Side-chain swaps in an antibody Fv against a bacterial antidote protein

The target was a bacterial putative addiction module antidote protein.

Target sequence (residues cited without a prefix): MAKKTKKPYREHDADFVTRLKDPEFAYEYLKATLDEKDMPEVFMDALSHVAKAKGVREIATETKLNRENLYKLLSKDGNPTLSSLYSILDALGLKLSLEPKKKAI

Starting Fv (heavy chain H:, light chain L:, each numbered sequentially): VH: QVQLVQSGAEVKKPGSSVKVSCKASGQNASVYWISWVRQAPGQGLEYLGIIFLANGRANYNEKFKGRVTITADKSTSTAYMELSSLRSEDTAVYYCARDTTIDSRYYGASDVWGQGTMVTVSS VL: DVVMTQSPLSLPVTLGQPASISCRSSQSLSESEAYESIYWFQQRPGQSPRRLIYKLSNRDSGVPDRFSGSGSGTDFTLKISRVEAEDVGVYYCMQRLRGQRTFGQGTKLEIK

Folding the sequences together gives this model.
Amino acid sequence: MAKKTKKPYREHDADFVTRLKDPEFAYEYLKATLDEKDMPEVFMDALSHVAKAKGVREIATETKLNRENLYKLLSKDGNPTLSSLYSILDALGLKLSLEPKKKAI
Amino acid sequence: QVQLVQSGAEVKKPGSSVKVSCKASGQNASVYWISWVRQAPGQGLEYLGIIFLANGRANYNEKFKGRVTITADKSTSTAYMELSSLRSEDTAVYYCARDTTIDSRYYGASDVWGQGTMVTVSS
Amino acid sequence: DVVMTQSPLSLPVTLGQPASISCRSSQSLSESEAYESIYWFQQRPGQSPRRLIYKLSNRDSGVPDRFSGSGSGTDFTLKISRVEAEDVGVYYCMQRLRGQRTFGQGTKLEIK
């Protein structure tokens, strides 16, 4: 079979996946996606990358979600319940929290 | 520490396309949001669109949908902006900027700008 | 889209005197919206834009304290308490509410 033409970032996907296993990098990656609220698919894509780096089977076990449902929830069209999001984040070693906005002046 | 370095100036004919690159360097550059802004000679700043380098997802100013394509290479932390069907009014300096930082509480949008790329469209 | 309208568009100032640049949004912004969305940039002649003020009133690193930003509702202001020669250039306000990004037309600051 002819090899597909390389895309610019595919040669480094393995290196990126390895970096996503670092909890601090994964945290920063996910946090960076939150500033664009009009693009929730970017956060969901980032969450999928982090979950795949940890292992979808491990996440499914820890969250008590079946693997098929977990793939669906982590898809670009996924819209997890708040409960599912908490469970997935907890399995990734993260928690959901709130910060107050700073006031002007 | 953080730098955005853009490709060199371009001279293009009407109807052609141009692709400008913007290479980000710095800690965690692969997770930057990179925006594109242009400035026609003697004119103000006009927003074109934004991309998240890590996953290549882009959003555009509606005025440029259909003509602007923004792409990324996360392995080199490089964003690309391609403008097609060029016209003389597309003559401008094209800038990239880091739009979102890892800690948005302190840094906010557009805190680092590239040096700009002059694109001249002339017959 | 939120339209940002700057005034004046041309601002000649005597060296050492204060300057004030106004930016008006087409939609009223809540206190929280203004904090999250209002930015000011400086573009010196021949240079790329440089962020001066982020999130309404925060000075960027290396920006002298003679620059200050403020405002609420539809009205936002950049003040320069004592204009220096290095302040010559064009100043832009910007809003980024809900991912939309629009700039004012710019205010060209010149020394008389």

All structures and effects on binding were computed, and none was tested experimentally.

Introducing H:p.Val31Leu was predicted to raise binding greatly. In CDR-H1, H:Val31 had rested against the helical residues Phe25 and Tyr29; leucine kept both and reached Glu28 too. The larger aliphatic group probably covered this aromatic patch more fully. Elsewhere, H:Lys74 gained a hydrogen bond to His12, and H:Arg57 stopped packing against Asp45. This mutant became the reference.

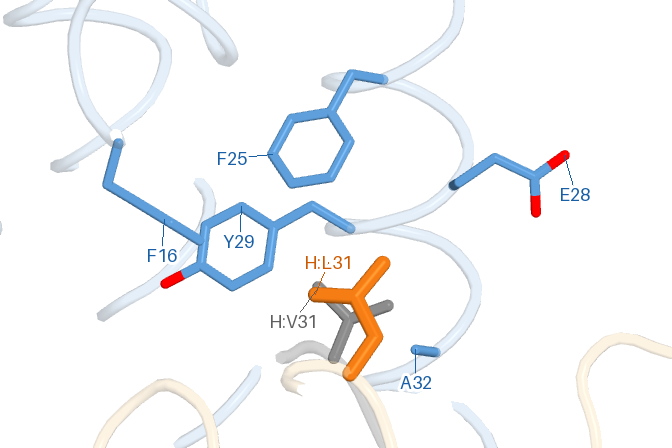
H:p.Val31Leu beside Phe25, Glu28 and Tyr29, with the old side chain gray, the new one orange and target residues blue. The close-ups each come from a single predicted structure, whose polar contacts are dashed; the text follows the consensus of the predictions, so the two can differ.

H:p.Arg57Met in CDR-H2 was expected to raise affinity over the reference. Arginine had lain along Glu41 and Val42 and formed a salt bridge with Asp45. Methionine gave up the bridge but packed against all of them, suggesting that a long, flexible chain mattered more than charge here. This mutant became the reference.

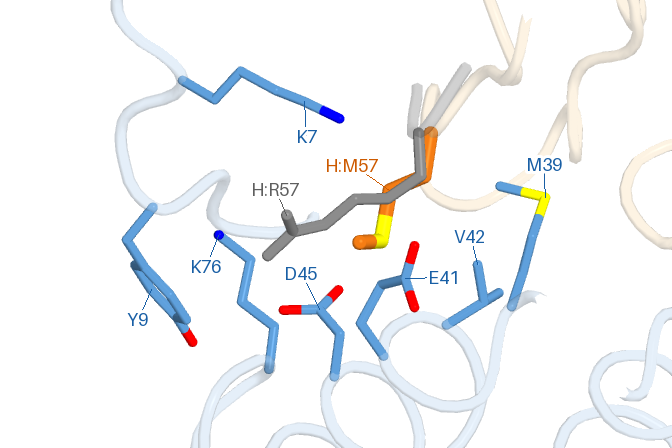
H:p.Arg57Met with Glu41, Val42 and Asp45.

Applied to the reference, H:p.Trp33Phe was predicted to be detrimental to binding. The CDR-H1 tryptophan had hydrogen-bonded to the Ala32 backbone and touched Thr33, Glu36, Met39 and Val42. Phenylalanine, smaller and lacking the indole NH, retained only Thr33 and Glu36. Both the missing bond and the reduced hydrophobic cover may have counted. The swap was dropped.

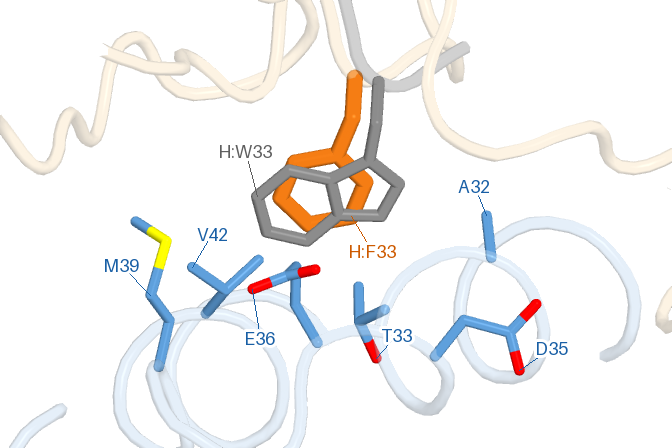
H:p.Trp33Phe with Ala32, Thr33, Glu36, Met39 and Val42.

Introducing H:p.Leu31Ile left predicted binding about the same. Isoleucine preserved the contacts with Phe25, Glu28 and Tyr29 and added Phe16. The patch seemed to reward bulk beyond valine while caring little about where the chain branched. The reference kept leucine.

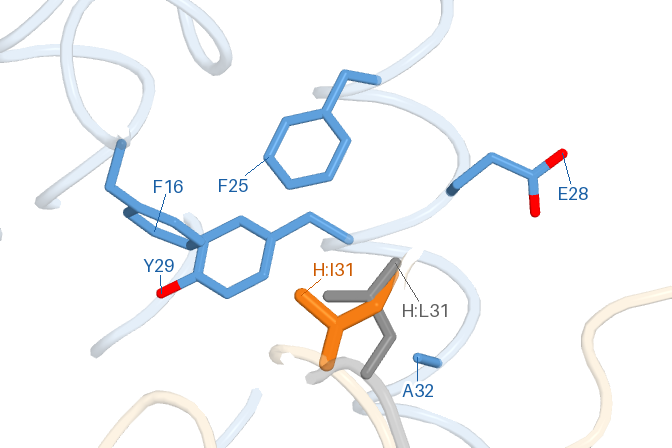
H:p.Leu31Ile with Phe16, Phe25, Glu28 and Tyr29.

H:p.Phe52Tyr together with L:p.Tyr35Thr was expected to lower affinity sharply. H:Phe52 in CDR-H2 had nestled among Tyr29, Ala32, Thr33 and Val42, while L:Tyr35 in CDR-L1 had leaned on Lys101 and Lys103. The mutant could not be placed reliably on the target, so its contacts were unknown. A buried hydroxyl or the lost light-chain ring might have been responsible. Neither swap was kept.

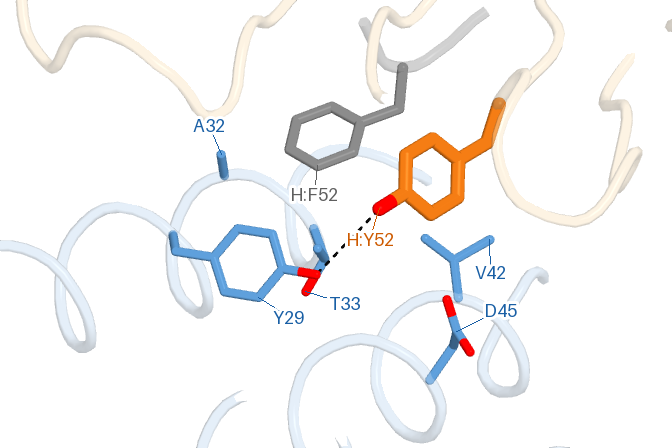
H:p.Phe52Tyr with Tyr29, Ala32, Thr33 and Val42.

Applied to the reference, H:p.Met57Val was predicted to weaken binding. Valine still met Val42 but lost Glu41 and Asp45. Hydrophobic character was apparently insufficient without methionine's reach, and methionine stayed.

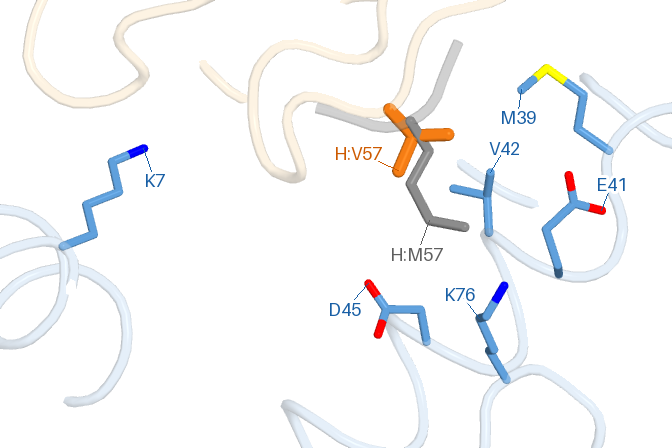
H:p.Met57Val with Glu41, Val42 and Asp45.

Introducing H:p.Trp33His lowered modeled binding severely. Histidine touched Ala32 but lost the backbone hydrogen bond and the packing with Thr33, Glu36, Met39 and Val42. The Fv shifted, and H:Ile102 came to rest against Lys31. As with phenylalanine, a smaller ring seemed unable to replace the indole, even one able to donate a hydrogen bond. Tryptophan was retained.

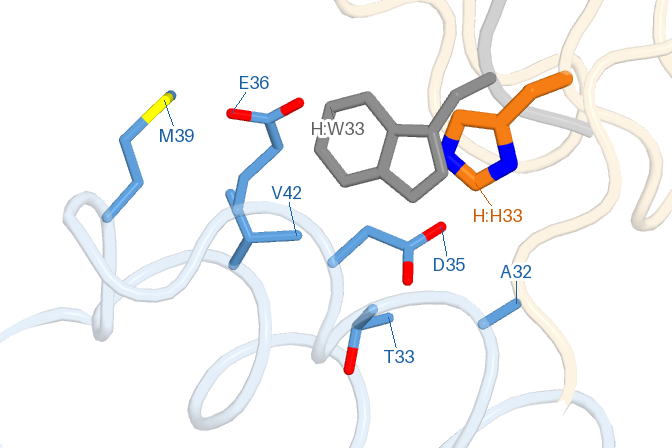
H:p.Trp33His with Ala32, Thr33, Glu36, Met39 and Val42.

H:p.Phe52Leu in the binder was expected to lower affinity. Of the surface formed by Tyr29, Ala32, Thr33 and Val42, leucine contacted only Thr33. The broad, flat ring probably spanned this largely nonpolar site better than a branched chain could. The reference was unchanged.

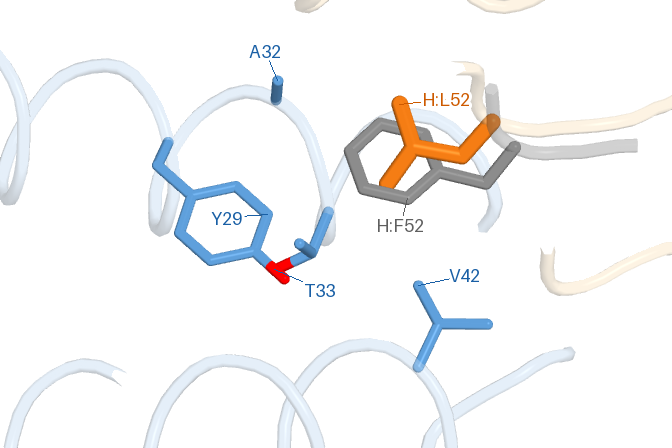
H:p.Phe52Leu with Tyr29, Ala32, Thr33 and Val42.

Applied to CDR-L3, L:p.Arg98Glu was predicted to be highly detrimental to binding. L:Arg98 had hydrogen-bonded through its backbone to Asp38, which glutamate merely grazed. The binder moved, and L:Ser32 lost its hydrogen bond to Lys101. Since glutamate offers the same backbone, repulsion from the acidic loop was a plausible cause. The swap was discarded.

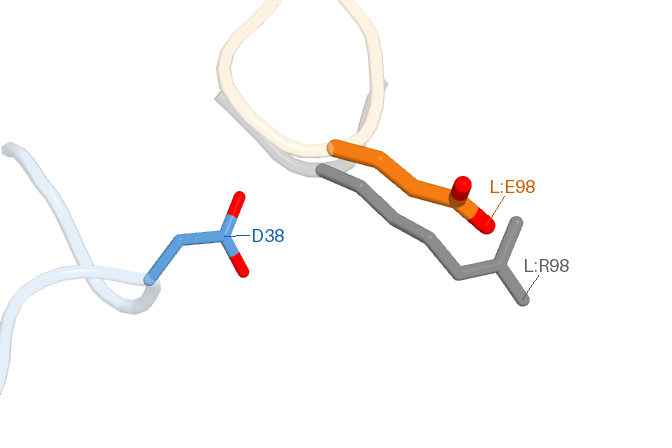
L:p.Arg98Glu with Asp38.

Introducing L:p.Ser32Phe left computed binding essentially intact. This CDR-L1 position exchanged a hydrogen bond to Lys101 for packing along Lys101, Lys102 and Lys103 in the target's tail. L:Glu31 gained a salt bridge with Lys103 and L:Leu56 reached Ala104, while L:Glu36 lost contact with Lys101. The gains and losses may have balanced, or the tail may have contributed little. Serine stayed.

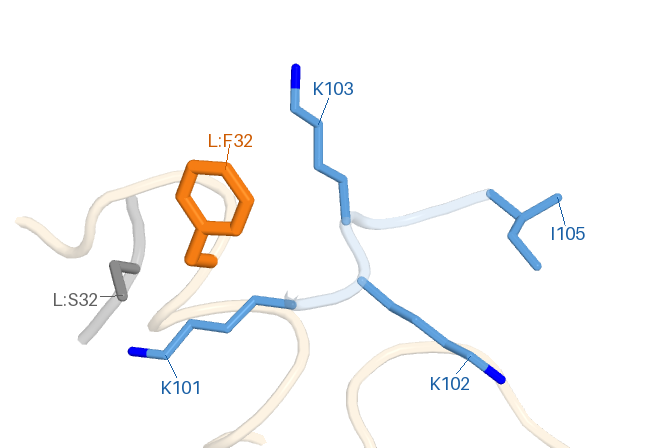
L:p.Ser32Phe with Lys101, Lys102 and Lys103.

H:p.Thr100Leu in CDR-H3 was expected to reduce affinity. Threonine had sat against Asp35, whereas leucine made almost no contact despite its size. A compact, polar residue probably suited the space beside this carboxylate better. The reference kept threonine.

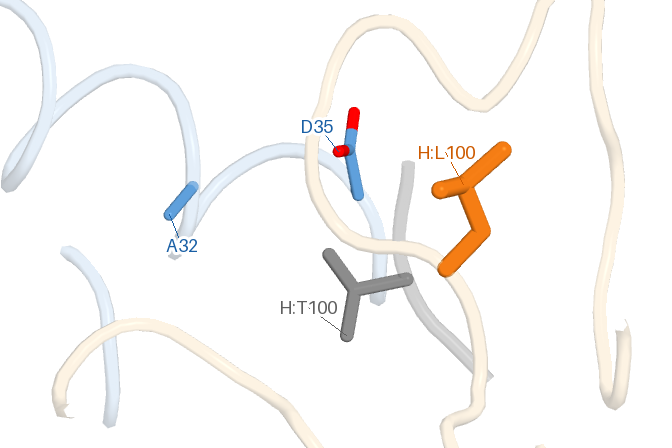
H:p.Thr100Leu with Ala32 and Asp35.

Applied to the reference, L:p.Arg96Lys was predicted to be neutral for binding. At this CDR-L3 position, lysine lost arginine's hydrogen bond to the Asp35 backbone but maintained the salt bridge with Glu36. Positive charge therefore appeared to be the main requirement. The swap was not carried forward.

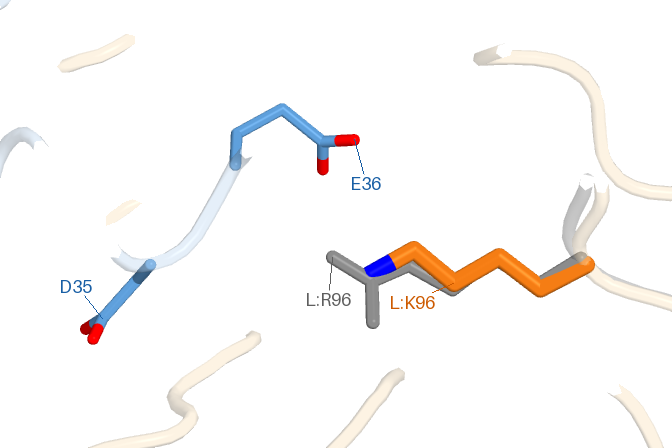
L:p.Arg96Lys with Asp35 and Glu36.

Introducing H:p.Met57Glu was predicted to lower binding. Glutamate held on to Val42, lost the packing with Glu41 and Asp45, and placed a negative charge near Asp45. These costs seemed to outweigh its new salt bridge with Lys76 and another between H:Lys74 and Asp13. Methionine remained.

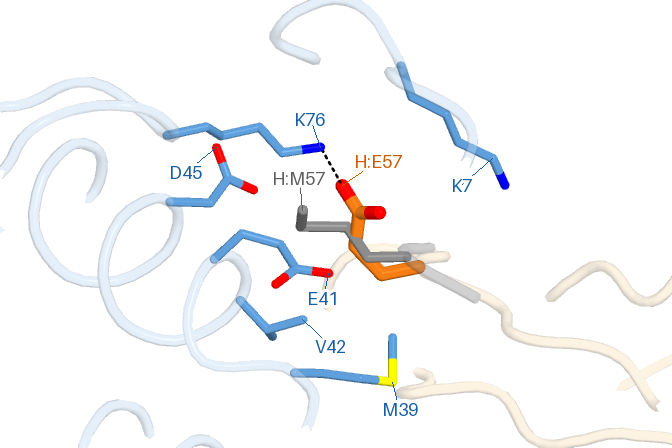
H:p.Met57Glu with Glu41, Val42, Asp45 and Lys76.

H:p.Asn55Pro combined with L:p.Arg96His was expected to lower affinity greatly. H:Asn55 in CDR-H2 had hydrogen-bonded to Tyr29 and Asp45 and lain against Tyr29; proline, which has no donor group, only brushed them and His12. L:His96, probably mostly uncharged, lost the Glu36 salt bridge and the Asp35 backbone bond, and the Fv changed position. Either swap could have done the damage, and both were dropped.

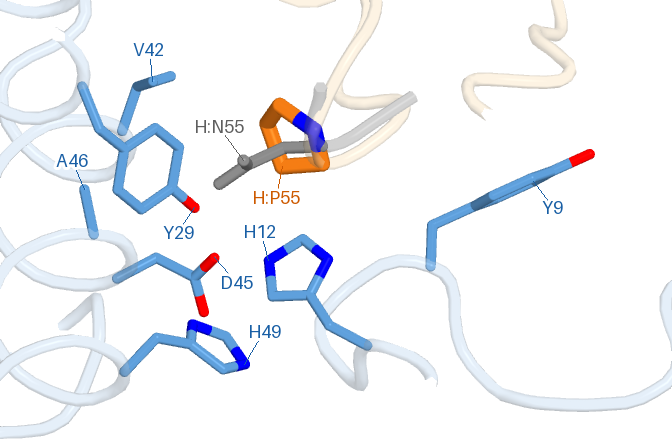
H:p.Asn55Pro with His12, Tyr29 and Asp45.

Applied together, H:p.Met57Tyr and H:p.Ile102Phe were predicted to be strongly detrimental to binding. Tyrosine kept Glu41 and Val42 but traded Asp45 for Met39. In CDR-H3, H:Phe102 lost the hydrogen bond that isoleucine's backbone had made to Lys31 and scarcely reached Asp35. The binder shifted, separating H:Asn59 from Met39 and breaking the bond from the L:Gly99 backbone to Asp38. The rings may have been too bulky, though their effects could not be separated. Neither was kept.

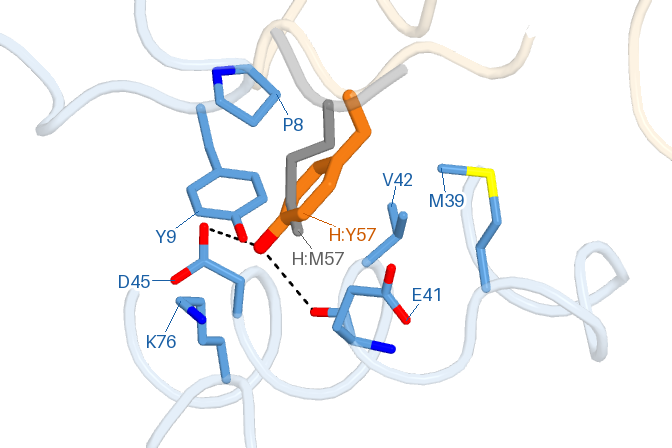
H:p.Met57Tyr with Met39, Glu41, Val42 and Asp45.

Introducing H:p.Tyr106Arg and H:p.Ala109Lys raised predicted binding. Neither CDR-H3 position had touched the target consistently before. H:Arg106 now lay against Lys31 despite their like charges, and H:Lys109 still had no stable partner. The contacts did not clearly explain the gain, although added positive charge might have complemented the acidic stretch around Glu36. Neither swap could be credited alone, and the double mutant became the reference.

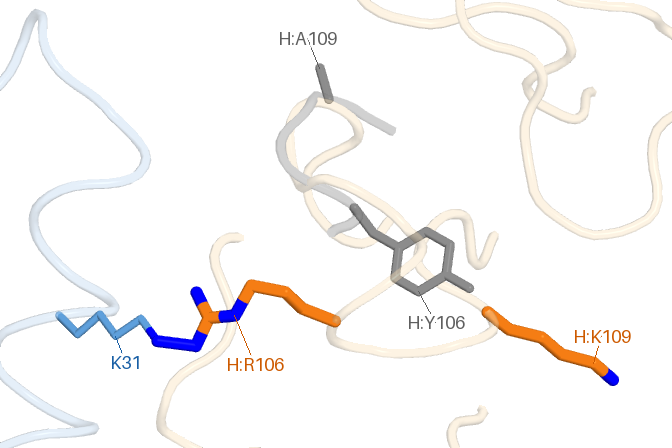
H:p.Tyr106Arg and H:p.Ala109Lys with Lys31, the old binder superimposed on the new pose.

H:p.Ile102Ala with L:p.Glu31Asp was expected to leave affinity about unchanged. Alanine largely gave up isoleucine's contact with Asp35, and neither acid at the CDR-L1 position engaged the target steadily. L:Tyr35 gained contact with Lys101, while H:Arg106 lost its packing against Lys31, hinting that this packing was dispensable. The reference stood.

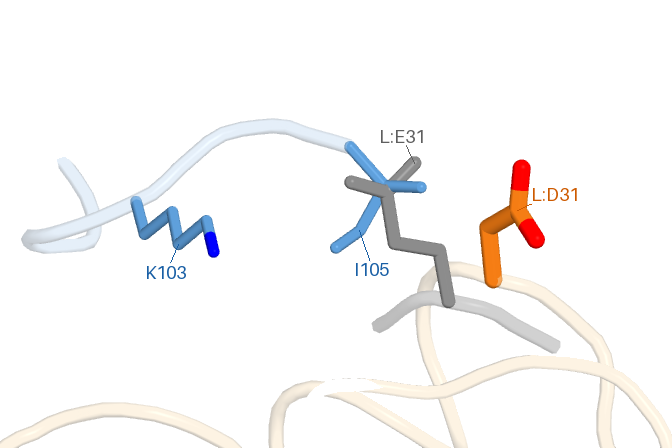
L:p.Glu31Asp with Lys103 and Ile105.

The best design overall carried H:p.Val31Leu, H:p.Arg57Met, H:p.Tyr106Arg and H:p.Ala109Lys. It was predicted to bind far better than the starting Fv, with a confidently modeled interface.

Final sequence: VH: QVQLVQSGAEVKKPGSSVKVSCKASGQNASLYWISWVRQAPGQGLEYLGIIFLANGMANYNEKFKGRVTITADKSTSTAYMELSSLRSEDTAVYYCARDTTIDSRRYGKSDVWGQGTMVTVSS VL: DVVMTQSPLSLPVTLGQPASISCRSSQSLSESEAYESIYWFQQRPGQSPRRLIYKLSNRDSGVPDRFSGSGSGTDFTLKISRVEAEDVGVYYCMQRLRGQRTFGQGTKLEIK

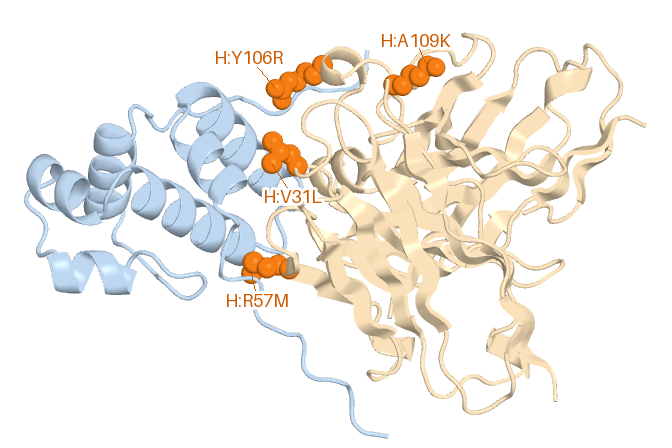
The final complex, with the target pale blue, the binder pale orange and side chains that differ from the start as orange spheres.

Taken together, the predictions favored close hydrophobic cover of the target's helices by the heavy chain. That meant leucine or isoleucine at H:31 against Phe25 and Tyr29, tryptophan at H:33 for its breadth and its bond to Ala32, phenylalanine at H:52, and long, uncharged methionine at H:57. Around the acidic stretch from Asp35 to Asp38, they favored compact threonine at H:100, arginine or lysine at L:96, and arginine over glutamate at L:98. H:Arg106 and H:Lys109 were favored as a pair. The hydrogen bonds of H:Asn55 and the salt bridge from L:Arg101 to Glu36 also featured in the final model, though neither was tested alone.

The predictions disfavored smaller side chains at H:33 and H:52, a short or charged residue at H:57, leucine at H:100, and negative charge near Asp38. Extra packing against the lysine-rich tail brought no predicted benefit.